A protein surface rich in carboxylates poses a chemical problem for any partner. Charged groups give up water reluctantly, so a binder has to compensate those it covers while also accommodating the nonpolar side chains and exposed backbone between them. The site considered here, on a thioredoxin domain-containing protein from Burkholderiales, presented such a mixture, mostly on loops.

Target sequence: MSASEPLLIACLCAAWCGTCREYEPLFDSLRVEHPDAQFAWVDIEDNDEVLGPIDVENFPTLLIARGDTPLFFGTVLPHVQTLARLVQSAAEGNLPGVREMGLEGMPARIRALRSHDV

Starting minibinder, 94 residues: QPLSIREARKEFREVRRAAARKALAAGESPEYVEARERAAGELFEEALQDRLRTGRVTPDDERVERLYPLFREEFPSAEDFRGFIIDVIRRVPQ

Structure prediction before any mutation:
Amino acid sequence: MSASEPLLIACLCAAWCGTCREYEPLFDSLRVEHPDAQFAWVDIEDNDEVLGPIDVENFPTLLIARGDTPLFFGTVLPHVQTLARLVQSAAEGNLPGVREMGLEGMPARIRALRSHDV
Amino acid sequence: QPLSIREARKEFREVRRAAARKALAAGESPEYVEARERAAGELFEEALQDRLRTGRVTPDDERVERLYPLFREEFPSAEDFRGFIIDVIRRVPQ
């Protein structure tokens, strides 16, 4: 049931972040390989409201969720294999889940941005 | 008063955007303003990360001097600009 819900792969970034700029083409290449997942590139300086109570320490920070359930939240290095492995593990249901408080609602707020930003 | 990381970034973002807006209104090229605003954001972030890692706040002097001209309407000197960066970041708990 939850496995049939769409994956959200969201990268939290800022325009001044050089690491984020390196990461963006890797992120885009995986979007092509996973057409059933939603990929979102979120500039938090323009979209601070998506964070809720979360205080993001480092950029880029990746959120992976199925439906509204966070599966991964953390800083990522800009390595194509790291992101590809995370997305594959999420698709297989092999991520152990997330313990961070305050992530509820973040997937929904990010999905709402995509419909507005189109 | 202590600041979260998010609040510290927001304080500098507001200063950066005000400086960029004024520079564009004064006729500076959008490409140069955008590049300088990004470099200023990077300068602040690097100092913030150093604060979190080591407890020290030492923004790079040469970059402060190079970027200060973007902020001349916001700060009367490069020293005041540097001081603002240091003061905001020091309010973030290590």

All structures and changes in binding described here were computed from predicted interfaces, and none was measured.

The target's loops supplied the acidic Glu45, Asp46, Asp55 and Glu57 and the nonpolar Ala15, Trp16 and Phe59, while its helices supplied Arg21, Asp48 and Leu51. The binder's first helix faced the acids with Arg6, Arg9, Arg13, Arg16 and Arg17. Its second helix laid Arg38 and Glu45 against target Trp16, and Gln49 and Leu52 against target Glu57. Each mutant was compared with the template, the best design up to that point, and substitutions always refer to the binder.

Arg16Lys + Arg38Tyr was predicted to be severely damaging. In the template, binder Arg16 formed a salt bridge with target Glu45, and Arg38 lay against target Trp16. Lysine kept the charge and tyrosine offered a ring to the tryptophan, yet no reliable complex could be modelled, and neither substitution could be singled out as the cause. The starting design remained the template.

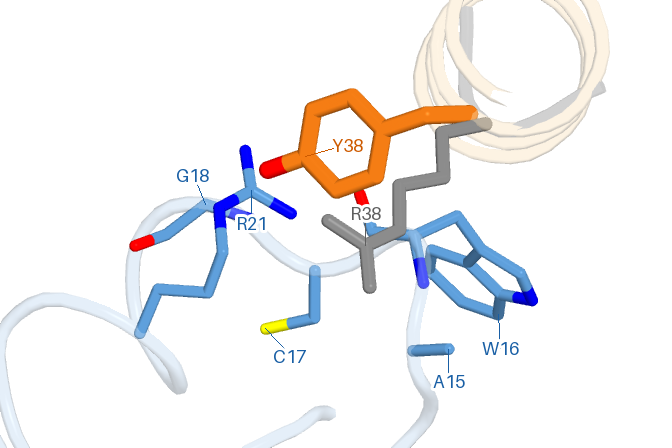
Arg38Tyr, overlaid on the template's pose near target Ala15, Trp16 and Arg21, with the old side chain gray, the new one orange and target residues blue. Dashes in these pictures mark polar contacts in a single prediction; the text counts only contacts that most of the models share.

Arg17Lys was predicted to be tolerated, with no real gain, and was not kept. Arg17 of the first helix had paired with target Asp46, whereas the shorter lysine made no lasting contact. Binder Arg13 took up a salt bridge with that aspartate, which may have offset the loss.

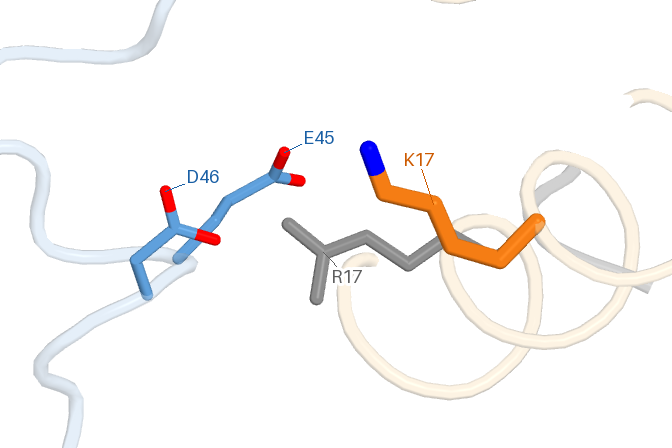
Arg17Lys beside target Glu45 and Asp46.

Arg6Thr was expected to help, and became the template. Near the start of the first helix, the arginine had formed a salt bridge with target Asp48, touched Leu51 and hydrogen-bonded to the backbone of Asp48, Gly52 and Ile54. Threonine gave these up, kept the backbone hydrogen bond to target Asp55 and added a side-chain bond to it. Meanwhile binder Ile5 settled against Asp55, and binder Lys10 paired with Asp48. A short hydroxyl side chain may have secured the aspartate at less cost in flexibility than a long arginine paid for its contacts.

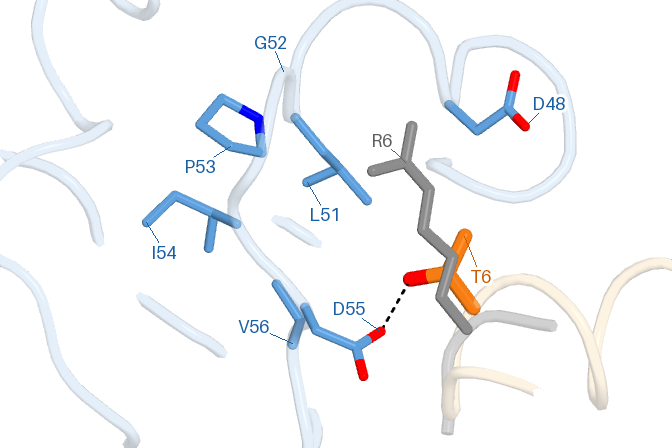
Arg6Thr among target Asp48, Leu51, Ile54 and Asp55.

Ser4Gln + Thr6Tyr + Arg38Glu was expected to hurt badly, and was discarded. Ser4, in the loop before the first helix, had only grazed target Asp55, Thr6 had hydrogen-bonded to it, and Arg38 had lain against target Trp16 and Arg21. The mutant had no credible bound arrangement. Larger side chains may have crowded Asp55, although the charge reversal at position 38 could also have contributed.

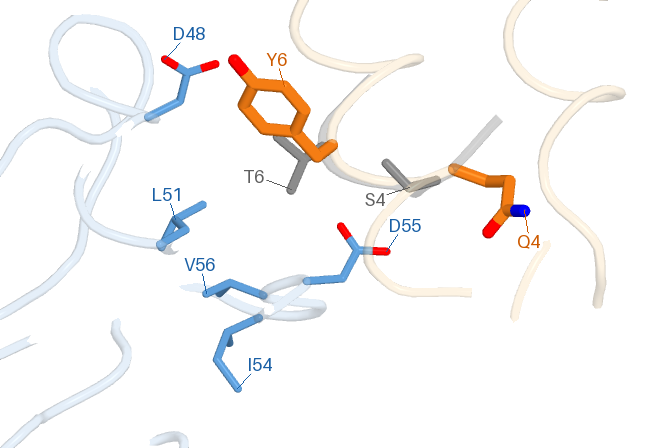
Thr6Tyr and Ser4Gln, overlaid on the template's pose near target Asp48, Leu51 and Asp55.

Ser4Thr + Arg38Leu was predicted to be advantageous, and both substitutions entered the template. Threonine, with its extra methyl group, rested against target Asp55 where serine had scarcely reached. On the second helix, leucine covered target Ala15 as well as Trp16, and removed a positive charge from beside target Arg21. Closer packing and relief of repulsion were both plausible reasons, but the credit could not be divided between the substitutions.

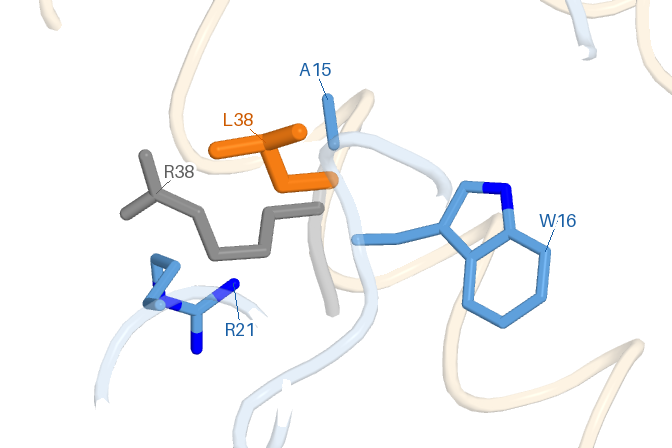
Arg38Leu beside target Ala15, Trp16 and Arg21.

Leu38Arg + Glu42Ser was predicted to be highly damaging, so the template stood. The returning arginine lost the contact with target Ala15 and again approached target Arg21. A turn along the helix, Glu42 had lain against target Trp16 and formed a salt bridge with Arg21, whereas serine only hydrogen-bonded to the Trp16 backbone. A new salt bridge from binder Arg17 to target Glu45 did not compensate. The likely difficulty was that Arg21 gained a like-charged neighbour just as it lost its counter-charge.

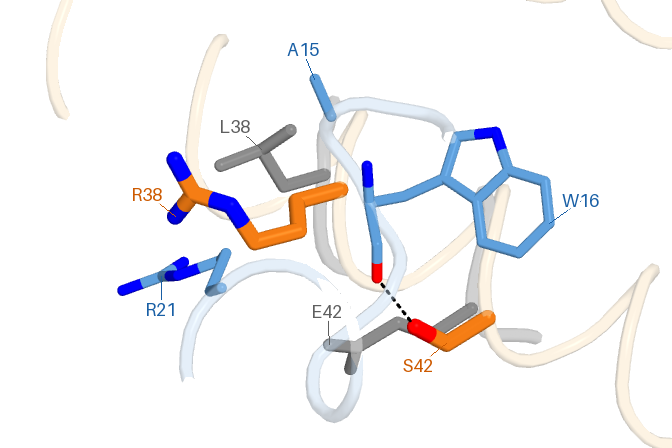
Leu38Arg and Glu42Ser facing target Ala15, Trp16 and Arg21.

Glu45Ile + Leu52Tyr was expected to hurt greatly, and was dropped. On the second helix, binder Glu45 had rested on target Trp16 and Leu52 on target Glu57. With a branched hydrocarbon and a bulky ring in their places, no dependable complex emerged, leaving no new contacts to explain the result.

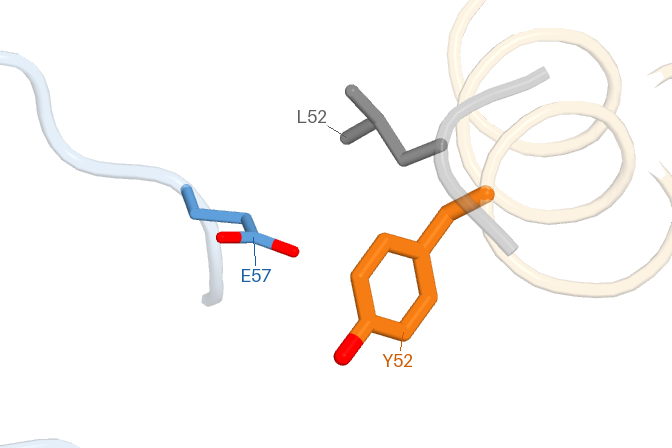
Leu52Tyr, overlaid on the template's pose beside target Glu57.

For Arg13His + Glu45Ile the prediction was severe damage, and the template was unchanged. Binder Arg13 had lain along target Glu45 and hydrogen-bonded to its backbone, a reach that the shorter, largely neutral histidine would struggle to match. The binding mode was again uncertain. Isoleucine at binder position 45, facing target Trp16, was shared with the preceding mutant and so came under suspicion, though it was never tested alone.

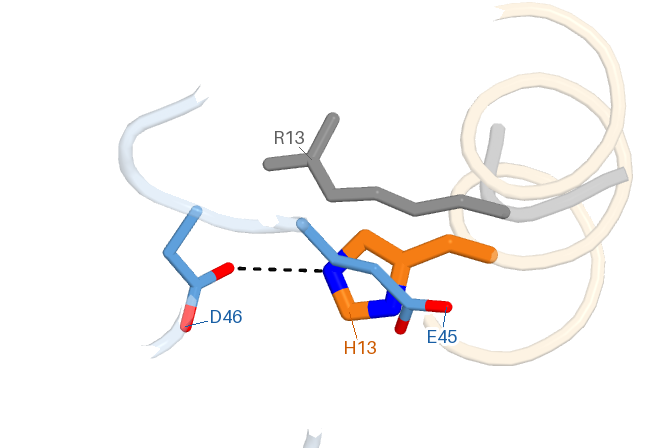
Arg13His near target Glu45 and Asp46.

Glu14Asp + Glu45Asp + Phe75Leu was predicted to be tolerated but no better, and was not adopted. Binder positions 14 and 75 made no persistent contact with the target before or after. Aspartate at position 45 still rested on target Trp16, suggesting that this contact did not need the full length of glutamate.

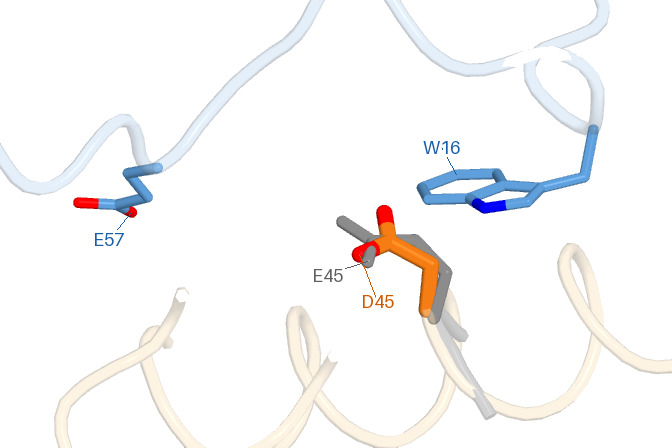
Glu45Asp with target Trp16 and Glu57.

Pro2Arg + Ser29Asp was expected neither to help nor to hurt, and the template was retained. Both positions lay in binder loops, and neither the old residues nor their charged replacements engaged the target.

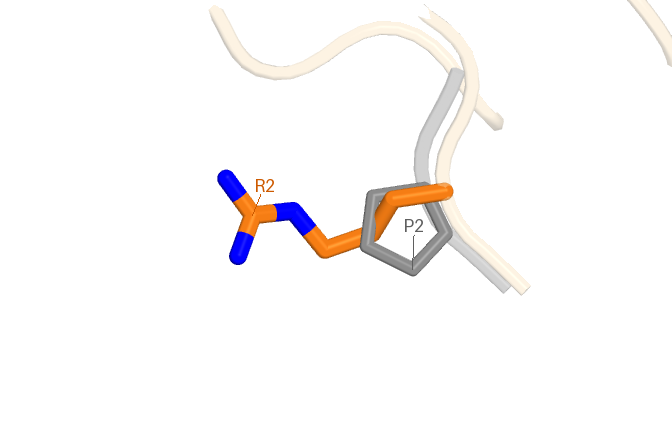
Pro2Arg, with no target residue near enough to be drawn.

Ile5Thr was predicted to be damaging, and was rejected. At the start of the first helix, isoleucine had packed against target Asp55 and Glu57. Threonine kept the backbone bond to Asp55 and added hydrogen bonds to that residue and to the backbone of target Val56, but lost the packing. Nonpolar bulk was apparently worth more here, perhaps because the new bonds merely replaced bonds to water. The residue that had helped at position 6 thus did not suit its neighbour.

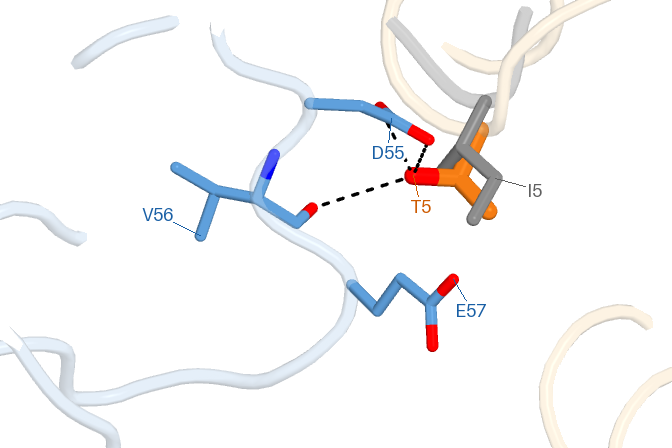
Ile5Thr against target Asp55, Val56 and Glu57.

Arg9Gln + Leu38Ile + Glu45Tyr was expected to hurt, and was not carried forward. Binder Arg9 had hydrogen-bonded to the backbone of target Val56 and Glu57 and lain against Phe59, whereas glutamine only touched Trp16. Isoleucine kept the contact with target Trp16 but lost Ala15, and binder Glu42 came away from Trp16 and Arg21. There were gains too: tyrosine lay against target Trp16 and Phe59 and bonded to the Phe59 backbone, while binder Thr6 reached the target's Val56 backbone and binder Arg13 its Asp48. The losses seemed to outweigh them, although no single substitution could be blamed.

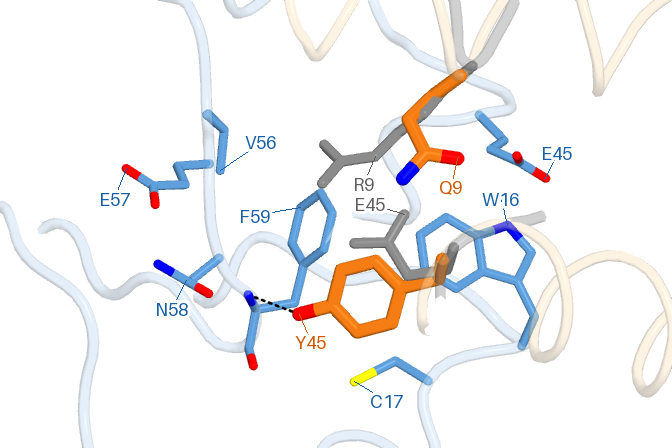
Arg9Gln and Glu45Tyr among target Trp16, Val56, Glu57 and Phe59.

Arg17Leu + Glu42Leu was predicted to be very damaging, and was set aside. Binder Arg17 had paired with target Asp46, and Glu42 with target Arg21. Leucine could form neither salt bridge, and no convincing complex was obtained, possibly because oppositely charged partners had been removed from both helices at once.

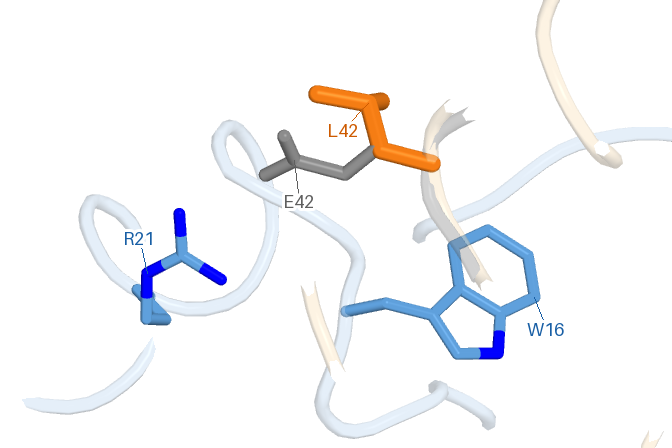
Glu42Leu, overlaid on the template's pose near target Trp16 and Arg21.

Asp61Pro was predicted to be tolerated, without benefit, and was not kept. Proline restricts the backbone, but this position in the binder's third helix made no steady contact with the target as either residue.

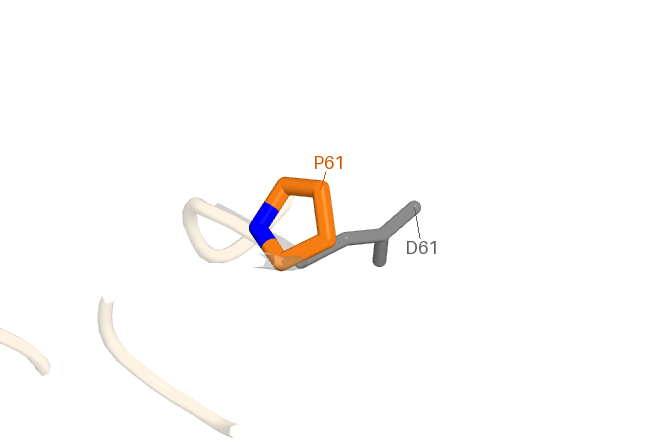
Asp61Pro, with no target residue within drawing range.

Arg13Glu + Arg17Trp + Glu42Lys was expected to hurt severely, and the template stayed. The substitutions put an acid where the binder had met target Glu45, a neutral ring where it had paired with Asp46, and a base where it had paired with Arg21. No trustworthy binding mode was found, consistent with repulsion replacing attraction.

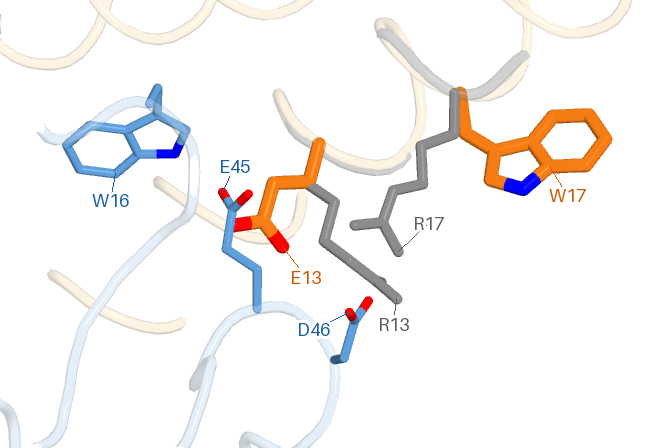
Arg17Trp and Arg13Glu, overlaid on the template's pose near target Trp16, Glu45 and Asp46.

Thr4Asn + Arg16Leu + Glu42Phe was predicted to be strongly damaging, and was abandoned. Binder Thr4 had rested on target Asp55, while binder Arg16 and Glu42 had formed salt bridges with target Glu45 and Arg21, respectively. The mutant could not be placed with confidence. Phenylalanine might in principle have stacked on target Trp16, but neither it nor leucine could replace a lost charge.

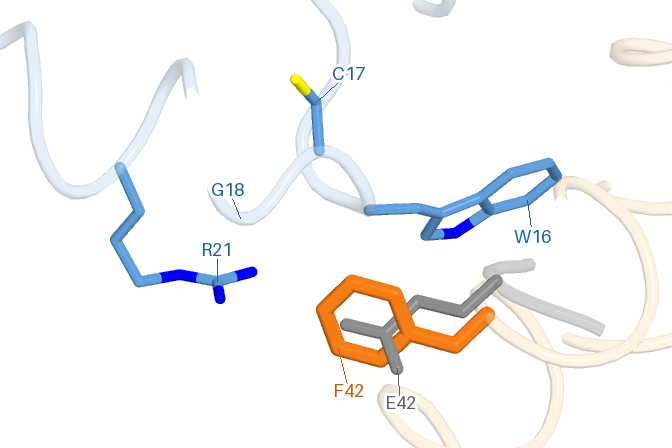
Glu42Phe near target Trp16 and Arg21.

Glu7Gln + Lys10Leu + Glu45Asn was predicted to be advantageous, and became the template. Binder position 7 made no stable contact either way. Lys10 of the first helix had formed a salt bridge with target Asp48, whereas leucine packed against both Asp48 and target Glu45. Asparagine preserved the second helix's contact with target Trp16. Packing may have been worth more than an exposed ion pair, and removing binder acids may have eased the approach to an acidic surface, but these effects were not separated.

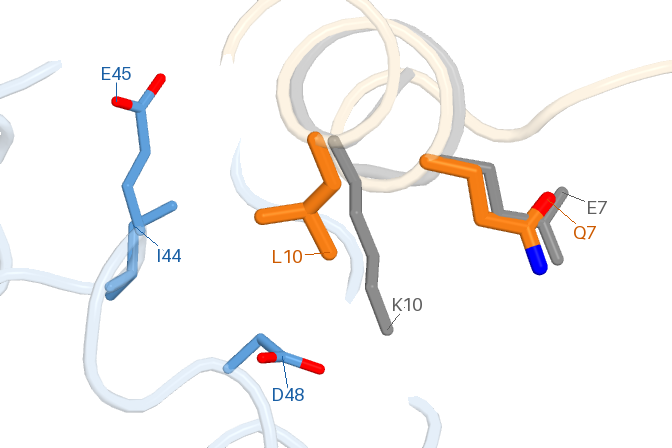
Lys10Leu and Glu7Gln near target Ile44, Glu45 and Asp48.

This mutant was the best design overall, with a confidently modelled interface and predicted binding far better than at the start. It carried Ser4Thr + Arg6Thr + Glu7Gln + Lys10Leu + Arg38Leu + Glu45Asn.

Final sequence: QPLTITQARLEFREVRRAAARKALAAGESPEYVEARELAAGELFNEALQDRLRTGRVTPDDERVERLYPLFREEFPSAEDFRGFIIDVIRRVPQ

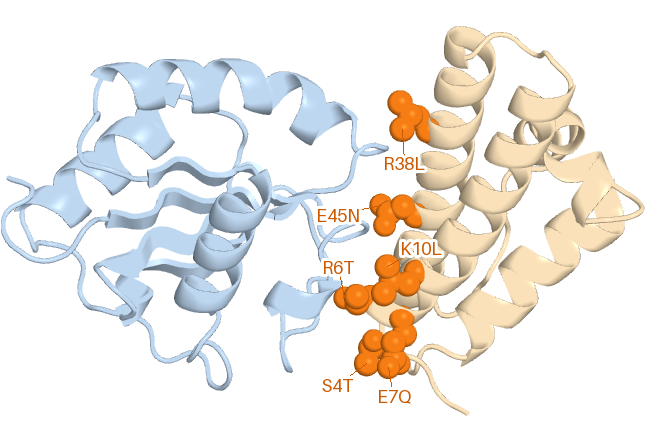
The final complex, with the target pale blue, the binder pale orange and side chains that differ from the start as orange spheres.

The predictions favored a binder that combined compact, uncharged side chains with well-placed arginines. Around target Asp55 they favored threonine at binder position 6 and nonpolar isoleucine at position 5, the preferences best supported by single substitutions, together with threonine at position 4. Binder Arg9 and Gln49 held the backbone around target Glu57, with Leu52 packed alongside. Binder Arg13, Arg16 and Arg17 met target Glu45 and Asp46, although lysine was tolerated at 17, and Leu10 lay against target Glu45 and Asp48. At target Trp16, the better designs had leucine at binder position 38 and a modest polar residue, asparagine in the best, at 45. Glu42 appeared worth keeping, since every mutant that replaced it fared far worse, though always alongside other substitutions and despite its absence from the final design's steady contacts. The predictions disfavored a polar threonine at position 5 and, on the evidence of combined substitutions, positive charge near target Arg21, bulk at position 6, isoleucine at 45, and replacement of Arg9, Arg13 or Arg16. Mutants altered only away from the interface offered no predicted gain.